The target is an effector-associated domain-containing protein from Anaerolineae, possibly just one domain of it: MSQPAYHIRAIRKLLTAAFETDEGLRQFCTDFPELRPVTERFSSGMGKDQMIQRLIEYCESKVLTMRLLELVEEDNPAAYAKFETEIFGKTPAKPSLPSVNPNVVGDENEFLQKLITEKTRYLQTLQLQAAKFGISVPVHIAIEIEDLEKEIANLKQQLAEKR

The starting design is a 69-residue minibinder: NPPSNSERMNWFLFKRWVREVMKSASPRERRRLEEFLRRARRVDRRELDRLREEFFRIQREFRRERRRQ

Backbone model:
């Protein structure tokens, strides 16, 4: 129902653009320990599109998608930049417009509000991922959800104190 | 210690925010923000609060400079 924190279709487009060959993609997954286990899911003769699908599925199941994006940005910043907006949705309106009072802390408060909004969307994304496990939610996902809930509460308190 | 996924998200959003500001910045202001971003990549991602404070101070400085012109 709510918008996800990132759009998988856009991540697929990024990976397709960032890696010209299946060998390049395989090497990328091998070079980074967090991704290396996915290579066990690549059969001989598997094409690049199928390998991308397996990589996305692996990262979603292990809550590695943010790490994947970090690694792709590091490896191919130009490709990452092309798809960043499609992946995360629009950047918050208006750090580019002057505030009514340029000395007011409002621009920082706008950033904190956007951060709360984006983290709430990420929490919802993690909760949907956790729901796929039913009763047996992995401990590391449960911990991430709990920590994210605490962080959101802290940010809301920070915002309330600044207003 | 590697950053959490939440800390990575903080960095992605912050970088996107700075880049949006750069789109309307003068050439001098853009060069200053590019330098800031280069330095920010070297800073521990867990120290985002300090980087946010510096960034918004730089923005206030730009606004003061624009008023004088």
């Amino acid at each position: 129902m709510s918008q996800p924190a990132y759009h998988i279709r856009a991540i697929r487009k990024l990976l397709t653009a960032a890696f010209e060959t299946d060998e390049g993609l395989r090497q990328f997954c091998t070079d980074f320990p967090e991704l290396r286990p996915v290579t066990e899911r690549f059969s001989s003769g598997m094409g690049k599109d199928q390998m991308i699908q397996r990589l996305i599925e692996y990262c979603e199941s292990k809550v590695l998608t943010m790490r994947l994006l970090e690694l792709v940005e590091e490896d191919n910043p130009a490709a990452y930049a092309k798809f960043e907006t499609e992946i995360f949705g629009k950047t918050p309106a208006k750090p580019s417009l002057p505030s009514v009072n340029p000395n007011v802390v409002g621009d920082e408060n706008e950033f904190l509000q956007k951060l709360i909004t984006e983290k709430t969307r990420y929490l919802q994304t993690l909760q949907l991922q956790a729901a796929k496990f039913g009763i047996s939610v992995p401990v590391h996902i449960a911990i991430e959800i709990e920590d994210l809930e605490k962080e959101i509460a802290n940010l809301k308190q920070q915002l309330a104190e600044k207003r | 210690n590697p950053p959490s996924n939440s800390e990575r998200m903080n960095w992605f959003l912050f970088k996107r925010w700075v880049r949006e500001v750069m789109k309307s910045a003068s050439p001098r202001e853009r060069r200053r923000l590019e330098e800031f971003l280069r330095r920010a990549r070297r800073v521990d991602r867990r120290e985002l609060d300090r980087l946010r404070e510096e960034f918004f101070r730089i923005q206030r400085e730009f606004r003061r400079e624009r008023r004088r012109q």

The binder's first helix lies across a largely helical site, where the target's greasy M66, F88 and F111 sit among charged residues such as E70, E73 and K119. Its third helix also reaches F111. Nothing here is measured in a laboratory: structures and binding outcomes alike are computed. Changes always refer to binder residues, and each variant is built from and compared with the current lead, initially the starting design.

What happens when N5Q lengthens an amide near the start of the first helix?

Result: Predicted binding is stronger, and this variant becomes the current lead. Asparagine hydrogen-bonds to the target's E144 and V63 backbone. Glutamine still bonds to E144, through its own backbone, and also reaches the target's Y6, Y122 and the backbone of T65 and M66. Its extra carbon probably brings these partners within range.

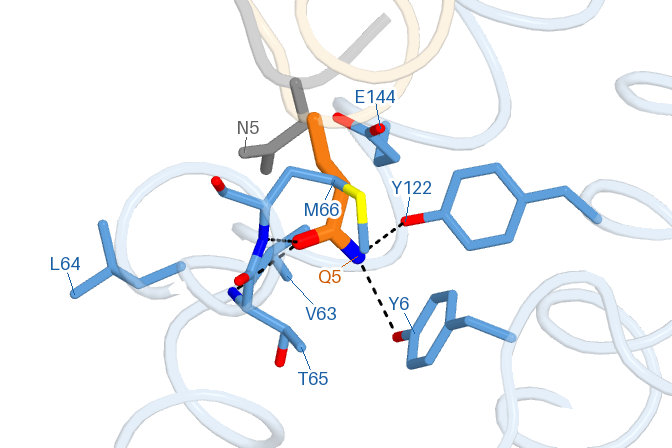
N5Q beside target V63, T65, M66, Y122 and E144, with the old side chain gray, the new one orange and target residues blue. Here and below, any dashes link polar atoms that lie close in one sampled model; the description keeps to bonds found in a majority of the models.

How does W17Y, a smaller aromatic ring farther along that helix, compare?

Result: Predicted binding is about the same, so the lead stays. Tryptophan rests against the target's P92, P95, D107, E110 and F111, whereas tyrosine keeps only F111. The contacts do not explain why this loss costs so little.

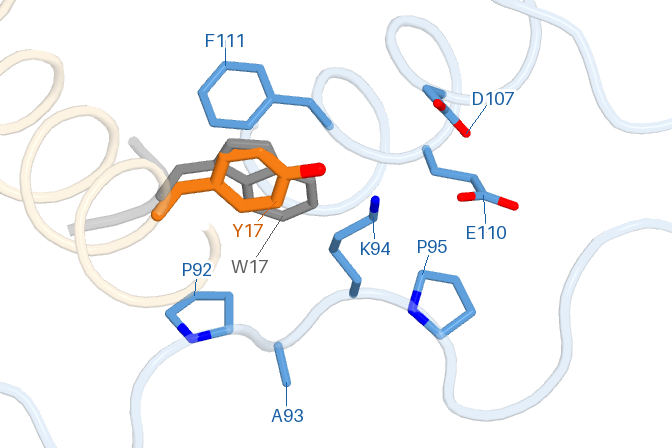
W17Y with target P92, P95, D107, E110 and F111.

What does R8Y do by trading a first-helix charge for a ring?

Result: The variant has weaker predicted binding and is set aside. Both side chains lie against the target's M66, R67 and E70. Tyrosine removes a positive charge near R67 but gives up the salt bridge to E70, and binder Q5 loses its bond to Y122. In this setting, the losses seem to outweigh the relief.

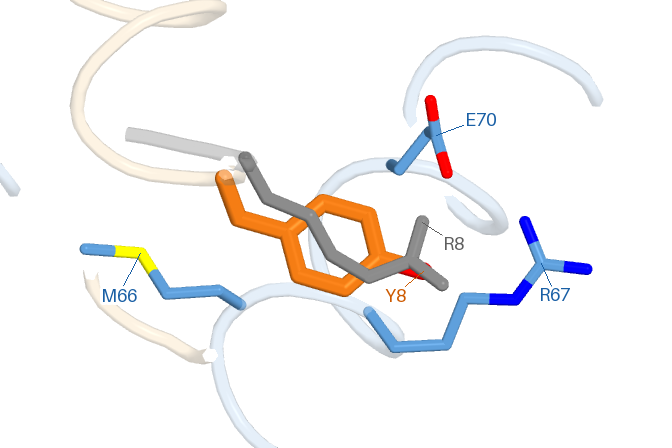
R8Y with target M66, R67 and E70.

What comes of F12L+R16T+R52W, which spans the first and third helices?

Result: Predicted binding is much weaker. Leucine loses the phenylalanine's contacts with target M66 and Y80. Threonine bonds to target E84 but lets go of F88 and the G89 backbone. Tryptophan at 52 retains F111 while forfeiting arginine's salt bridge to E108 and hydrogen bond to Q158. Any of these could contribute.

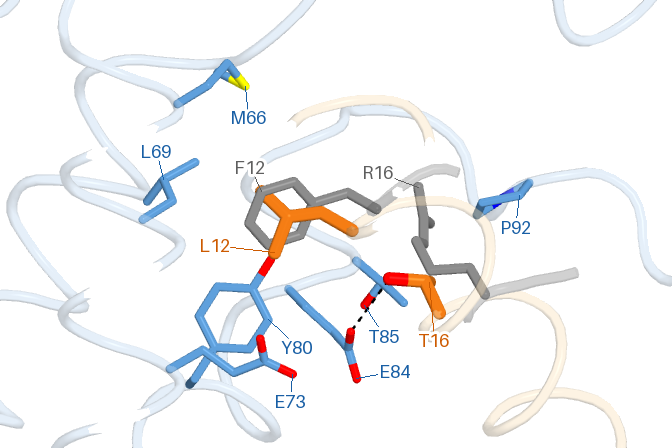
F12L and R16T among target M66, L69, Y80, E84 and P92.

How does the design respond to R8Y+F12M+Q59E?

Result: It is predicted to bind far more weakly. Y8 exchanges the salt bridge with target E70 for a hydrogen bond to R67. M12 keeps the target's M66, L69 and F88 but not E70 or Y80, while E59 only grazes G106. Binder L13 also slips off F111 and K114, so the disturbance extends beyond the changed positions.

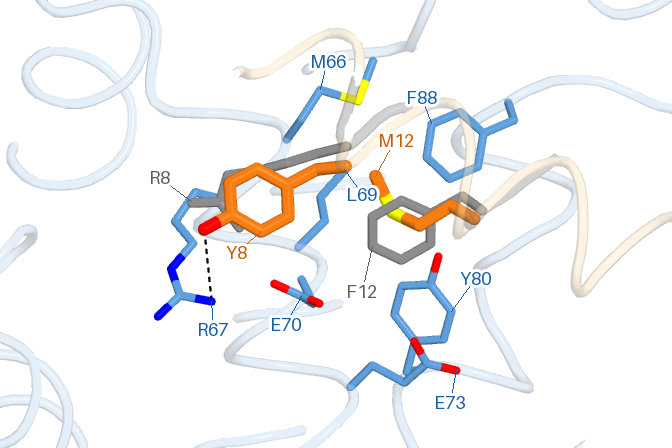
R8Y and F12M with target M66, R67, L69, E70, Y80 and F88.

Where does E7N+F14L+R63E leave the design?

Result: Stronger predicted binding makes this the current lead. Position 7 loses a faint contact with target E151, leucine takes over the contact with F111, and E63 in the third helix brushes L97 and S99. Binder M9 gains contact with E118 and K119. These modest adjustments offer no clear explanation, and no single change can take the credit.

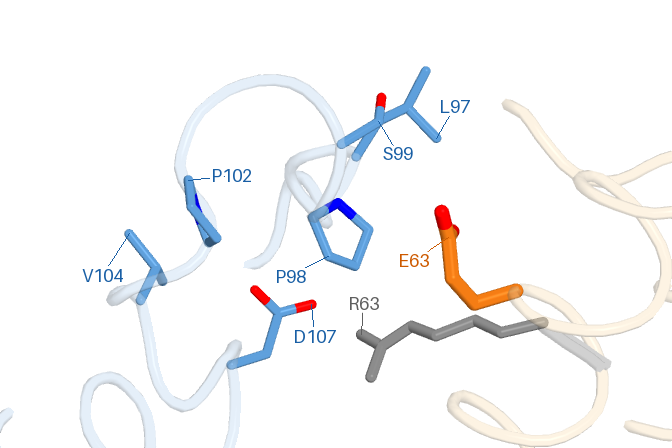
R63E near target L97, S99, V104 and D107.

What is the effect of W17Y+E35R+R52I, one change in each helix?

Result: Predicted binding is weaker. In this lead, W17 spans the target's T91–A93 loop, E110, F111 and K114; tyrosine holds only F111 and K114. Isoleucine stays beside F111 but cannot reproduce R52's polar links to E108 and Q158. Position 35 has no lasting contact either way, making the other changes likelier causes.

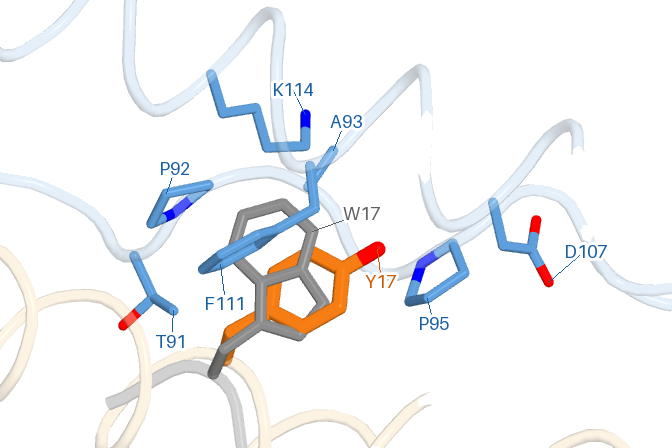
W17Y with target T91, P92, A93, F111 and K114.

How do R8Y+F12M+W17Y behave together along the first helix?

Result: The combination gives weaker predicted binding. Y8 again bonds to target R67 in place of the E70 salt bridge. M12 touches just M66 and F88, and Y17 just F111. Thinner coverage of these greasy patches may be responsible, though the changes cannot be separated here.

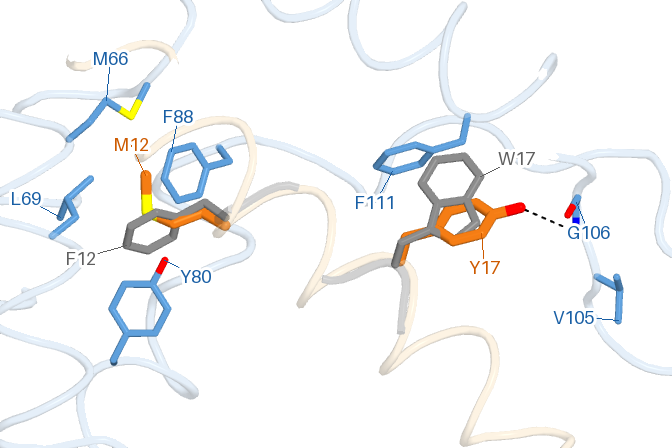
F12M and W17Y with target M66, L69, Y80, F88 and F111.

What follows from R8L+W17Q+R67A?

Result: Binding is predicted to be weaker. Leucine stays against the target's M66 and R67 but cannot pair with E70. Glutamine keeps F111 and hydrogen-bonds to K114, yet leaves the T91–A93 loop uncovered, plausibly because it lacks tryptophan's broad face. The binder's own R67 gives up only a glancing contact with target S99.

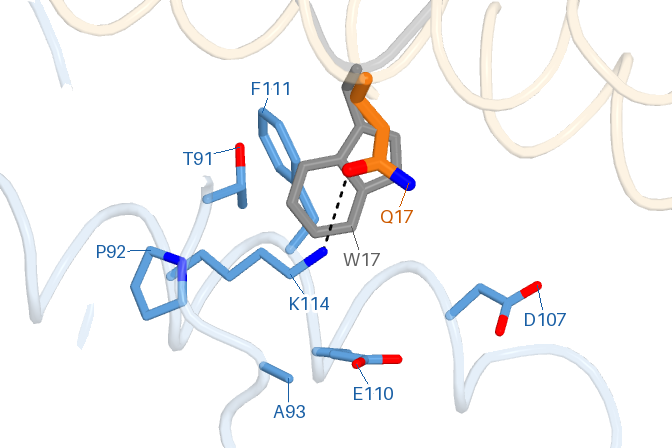
W17Q with target T91, P92, A93, F111 and K114.

What happens around target F111 with L13Y+W17D+F56A?

Result: Predicted binding is much weaker, and the binder settles in a different position. All the original residues touch F111, and none of their replacements does. Y13 instead meets the target's F88 and A5 backbone, D17 bonds to T91, and A56 loses touch with the target. Stripping this hydrophobic cluster probably removes an anchor.

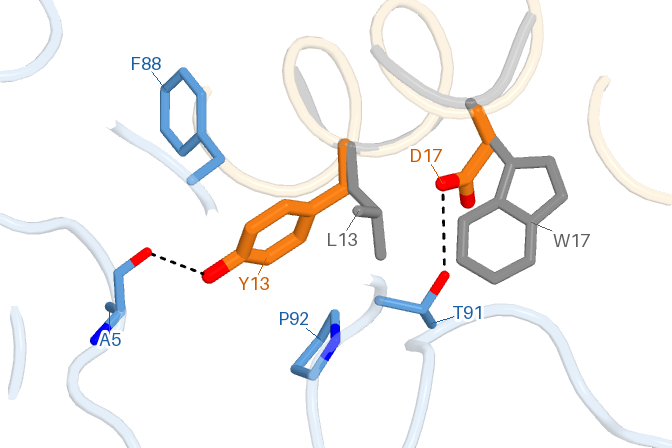
L13Y and W17D with target A5, F88, T91 and P92, the old binder overlaid on the new pose.

How does R19V+R45F+F56Y fare?

Result: Far weaker binding is predicted, with no reliable placement of the binder. In the lead, R19 forms salt bridges with target E73 and E84, loop residue R45 pairs with E70, and F56 lies against D107, E108 and F111. Uncharged replacements cannot make those bridges, and tyrosine adds a hydroxyl to accommodate, but their actual contacts are uncertain.

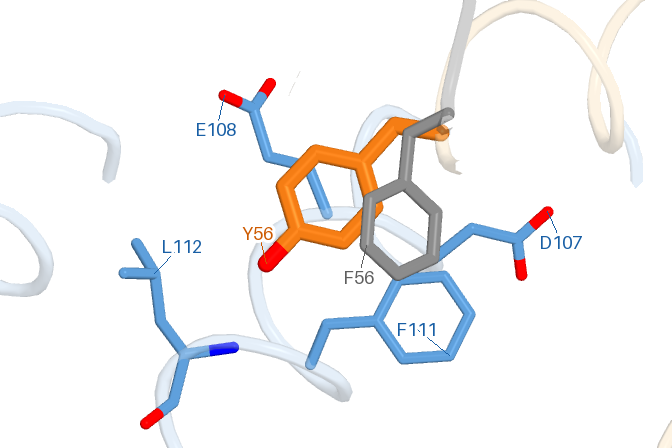
F56Y with target D107, E108, F111 and L112.

What does W17Y do on its own in the current lead?

Result: This time, predicted binding is weaker. Tyrosine keeps target F111 and K114 but releases T91–A93 and E110, while binder M9 loses E118 and K119. Since the same change was neutral earlier, the value of the larger ring appears to depend on the surrounding design.

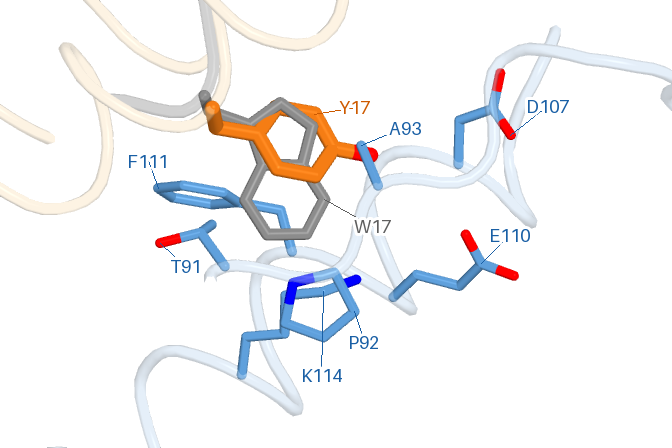
W17Y beside target T91, P92, A93, E110, F111 and K114.

What about Q5E+W17Y+F56L?

Result: Predicted binding is much weaker, and the bound arrangement is too uncertain to interpret. Glutamate would put a negative charge near target E144, where Q5 offers a neutral amide that bonds to Y122 and the M66 backbone. The other changes shrink side chains facing F111. Both are possible causes.

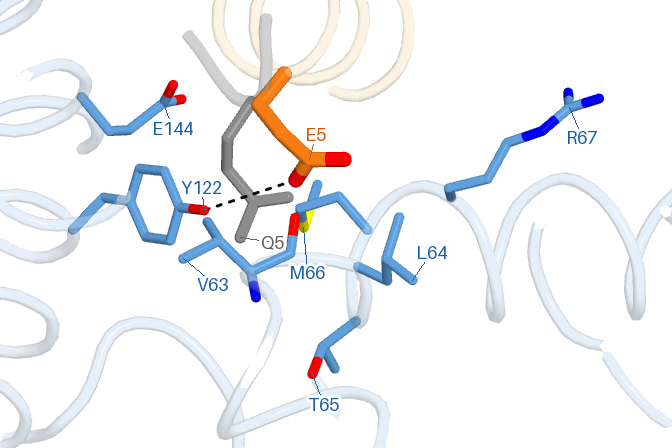
Q5E with target V63, T65, M66, Y122 and E144.

How does F12M alone compare with the lead?

Result: Predicted binding is essentially unchanged, and F12 stays. Methionine loses target E70 and Y80 but preserves M66, L69 and F88, while binder W17 picks up V105 and the G106 backbone. A flexible hydrophobic chain apparently serves here, suggesting that F12M alone does not account for the earlier combined losses.

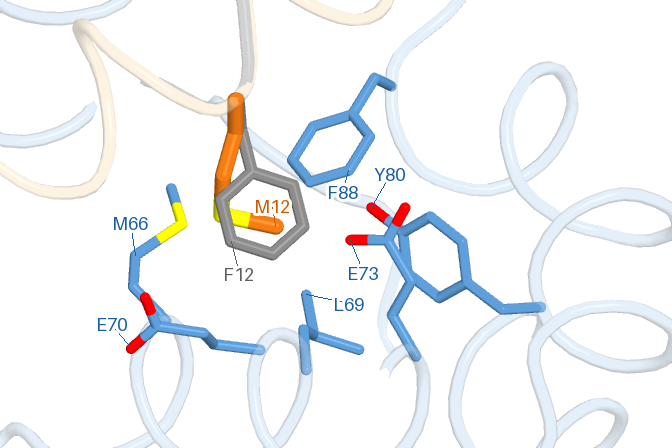
F12M with target M66, L69, E70, Y80 and F88.

What emerges from R8Y+V21A+R45V?

Result: Predicted binding is stronger, and the variant takes over as the current lead. Y8 hydrogen-bonds to target R67, and A21 nestles against V105, where valine only skimmed A93. Both arginines' salt bridges to target E70 disappear, but binder K15 now pairs with it and W11 hydrogen-bonds to it. This handover may explain why R8Y is acceptable here despite its earlier cost, although no change is isolated.

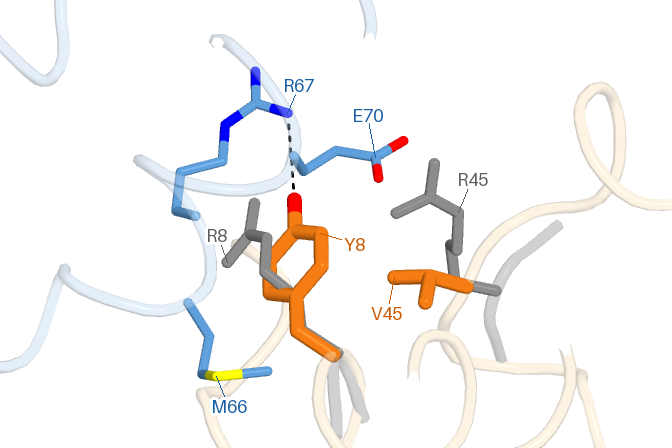
R8Y and R45V with target M66, R67 and E70.

What does W11L+W17T+E63H do to this arrangement?

Result: The prediction is for weaker binding. Leucine cannot donate W11's hydrogen bond to target E70, and binder K15 loses its bridge there too. Threonine retains only F111 from tryptophan's wide footprint, which includes T91, P92, V105 and a bond to the G106 backbone. H63's new contact with target N103 apparently does not compensate.

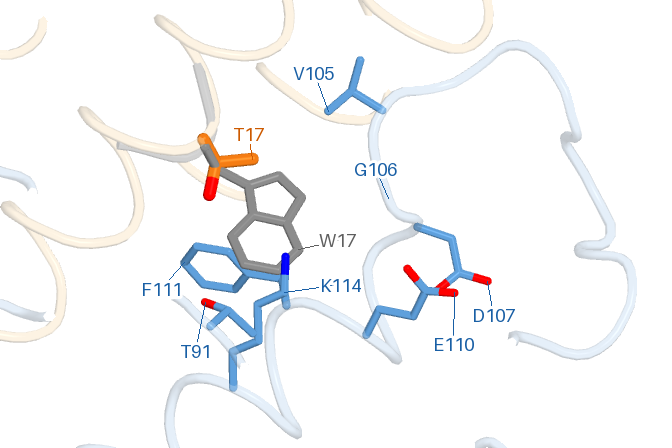
W17T with target T91, V105, G106, E110, F111 and K114.

The best design overall carries N5Q+E7N+R8Y+F14L+V21A+R45V+R63E. Its interface is confidently modelled, and its predicted binding is much stronger than the starting design's.

Its sequence is: NPPSQSNYMNWFLLKRWVREAMKSASPRERRRLEEFLRRARRVDVRELDRLREEFFRIQREFERERRRQ

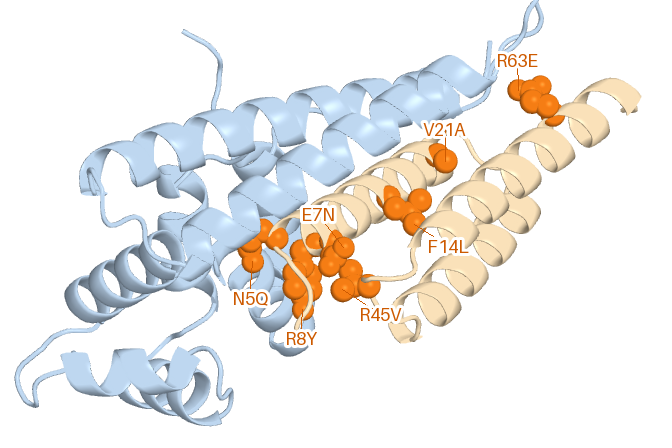
The whole final complex, with the target pale blue, the binder pale orange and side chains that differ from the start shown as orange spheres.

The predictions favor a binder whose first helix covers both greasy patches and satisfies the polar groups around them. Glutamine at binder position 5, the only individually demonstrated gain, suits the target backbone around V63–M66. Position 12 calls for a sizeable hydrophobic side chain against M66, L69 and F88, with phenylalanine and methionine performing similarly. Around target F111, the favored set is L13, L14, F56 and the broad ring of W17, which also reaches the neighboring loops.

At the edges, the best design uses binder S6 and N10 to bond to target K119, Y8 to bond to R67, and W11 and K15 to engage E70. Binder R19 pairs with E73 and E84, and R52 with E108. The predictions argue against shrinking W17, stripping the cluster around F111 or leaving E70 without a partner. More tentatively, since these changes came only in combinations, they also discourage an acid at position 5 and the loss of arginine at 16, 19 or 52.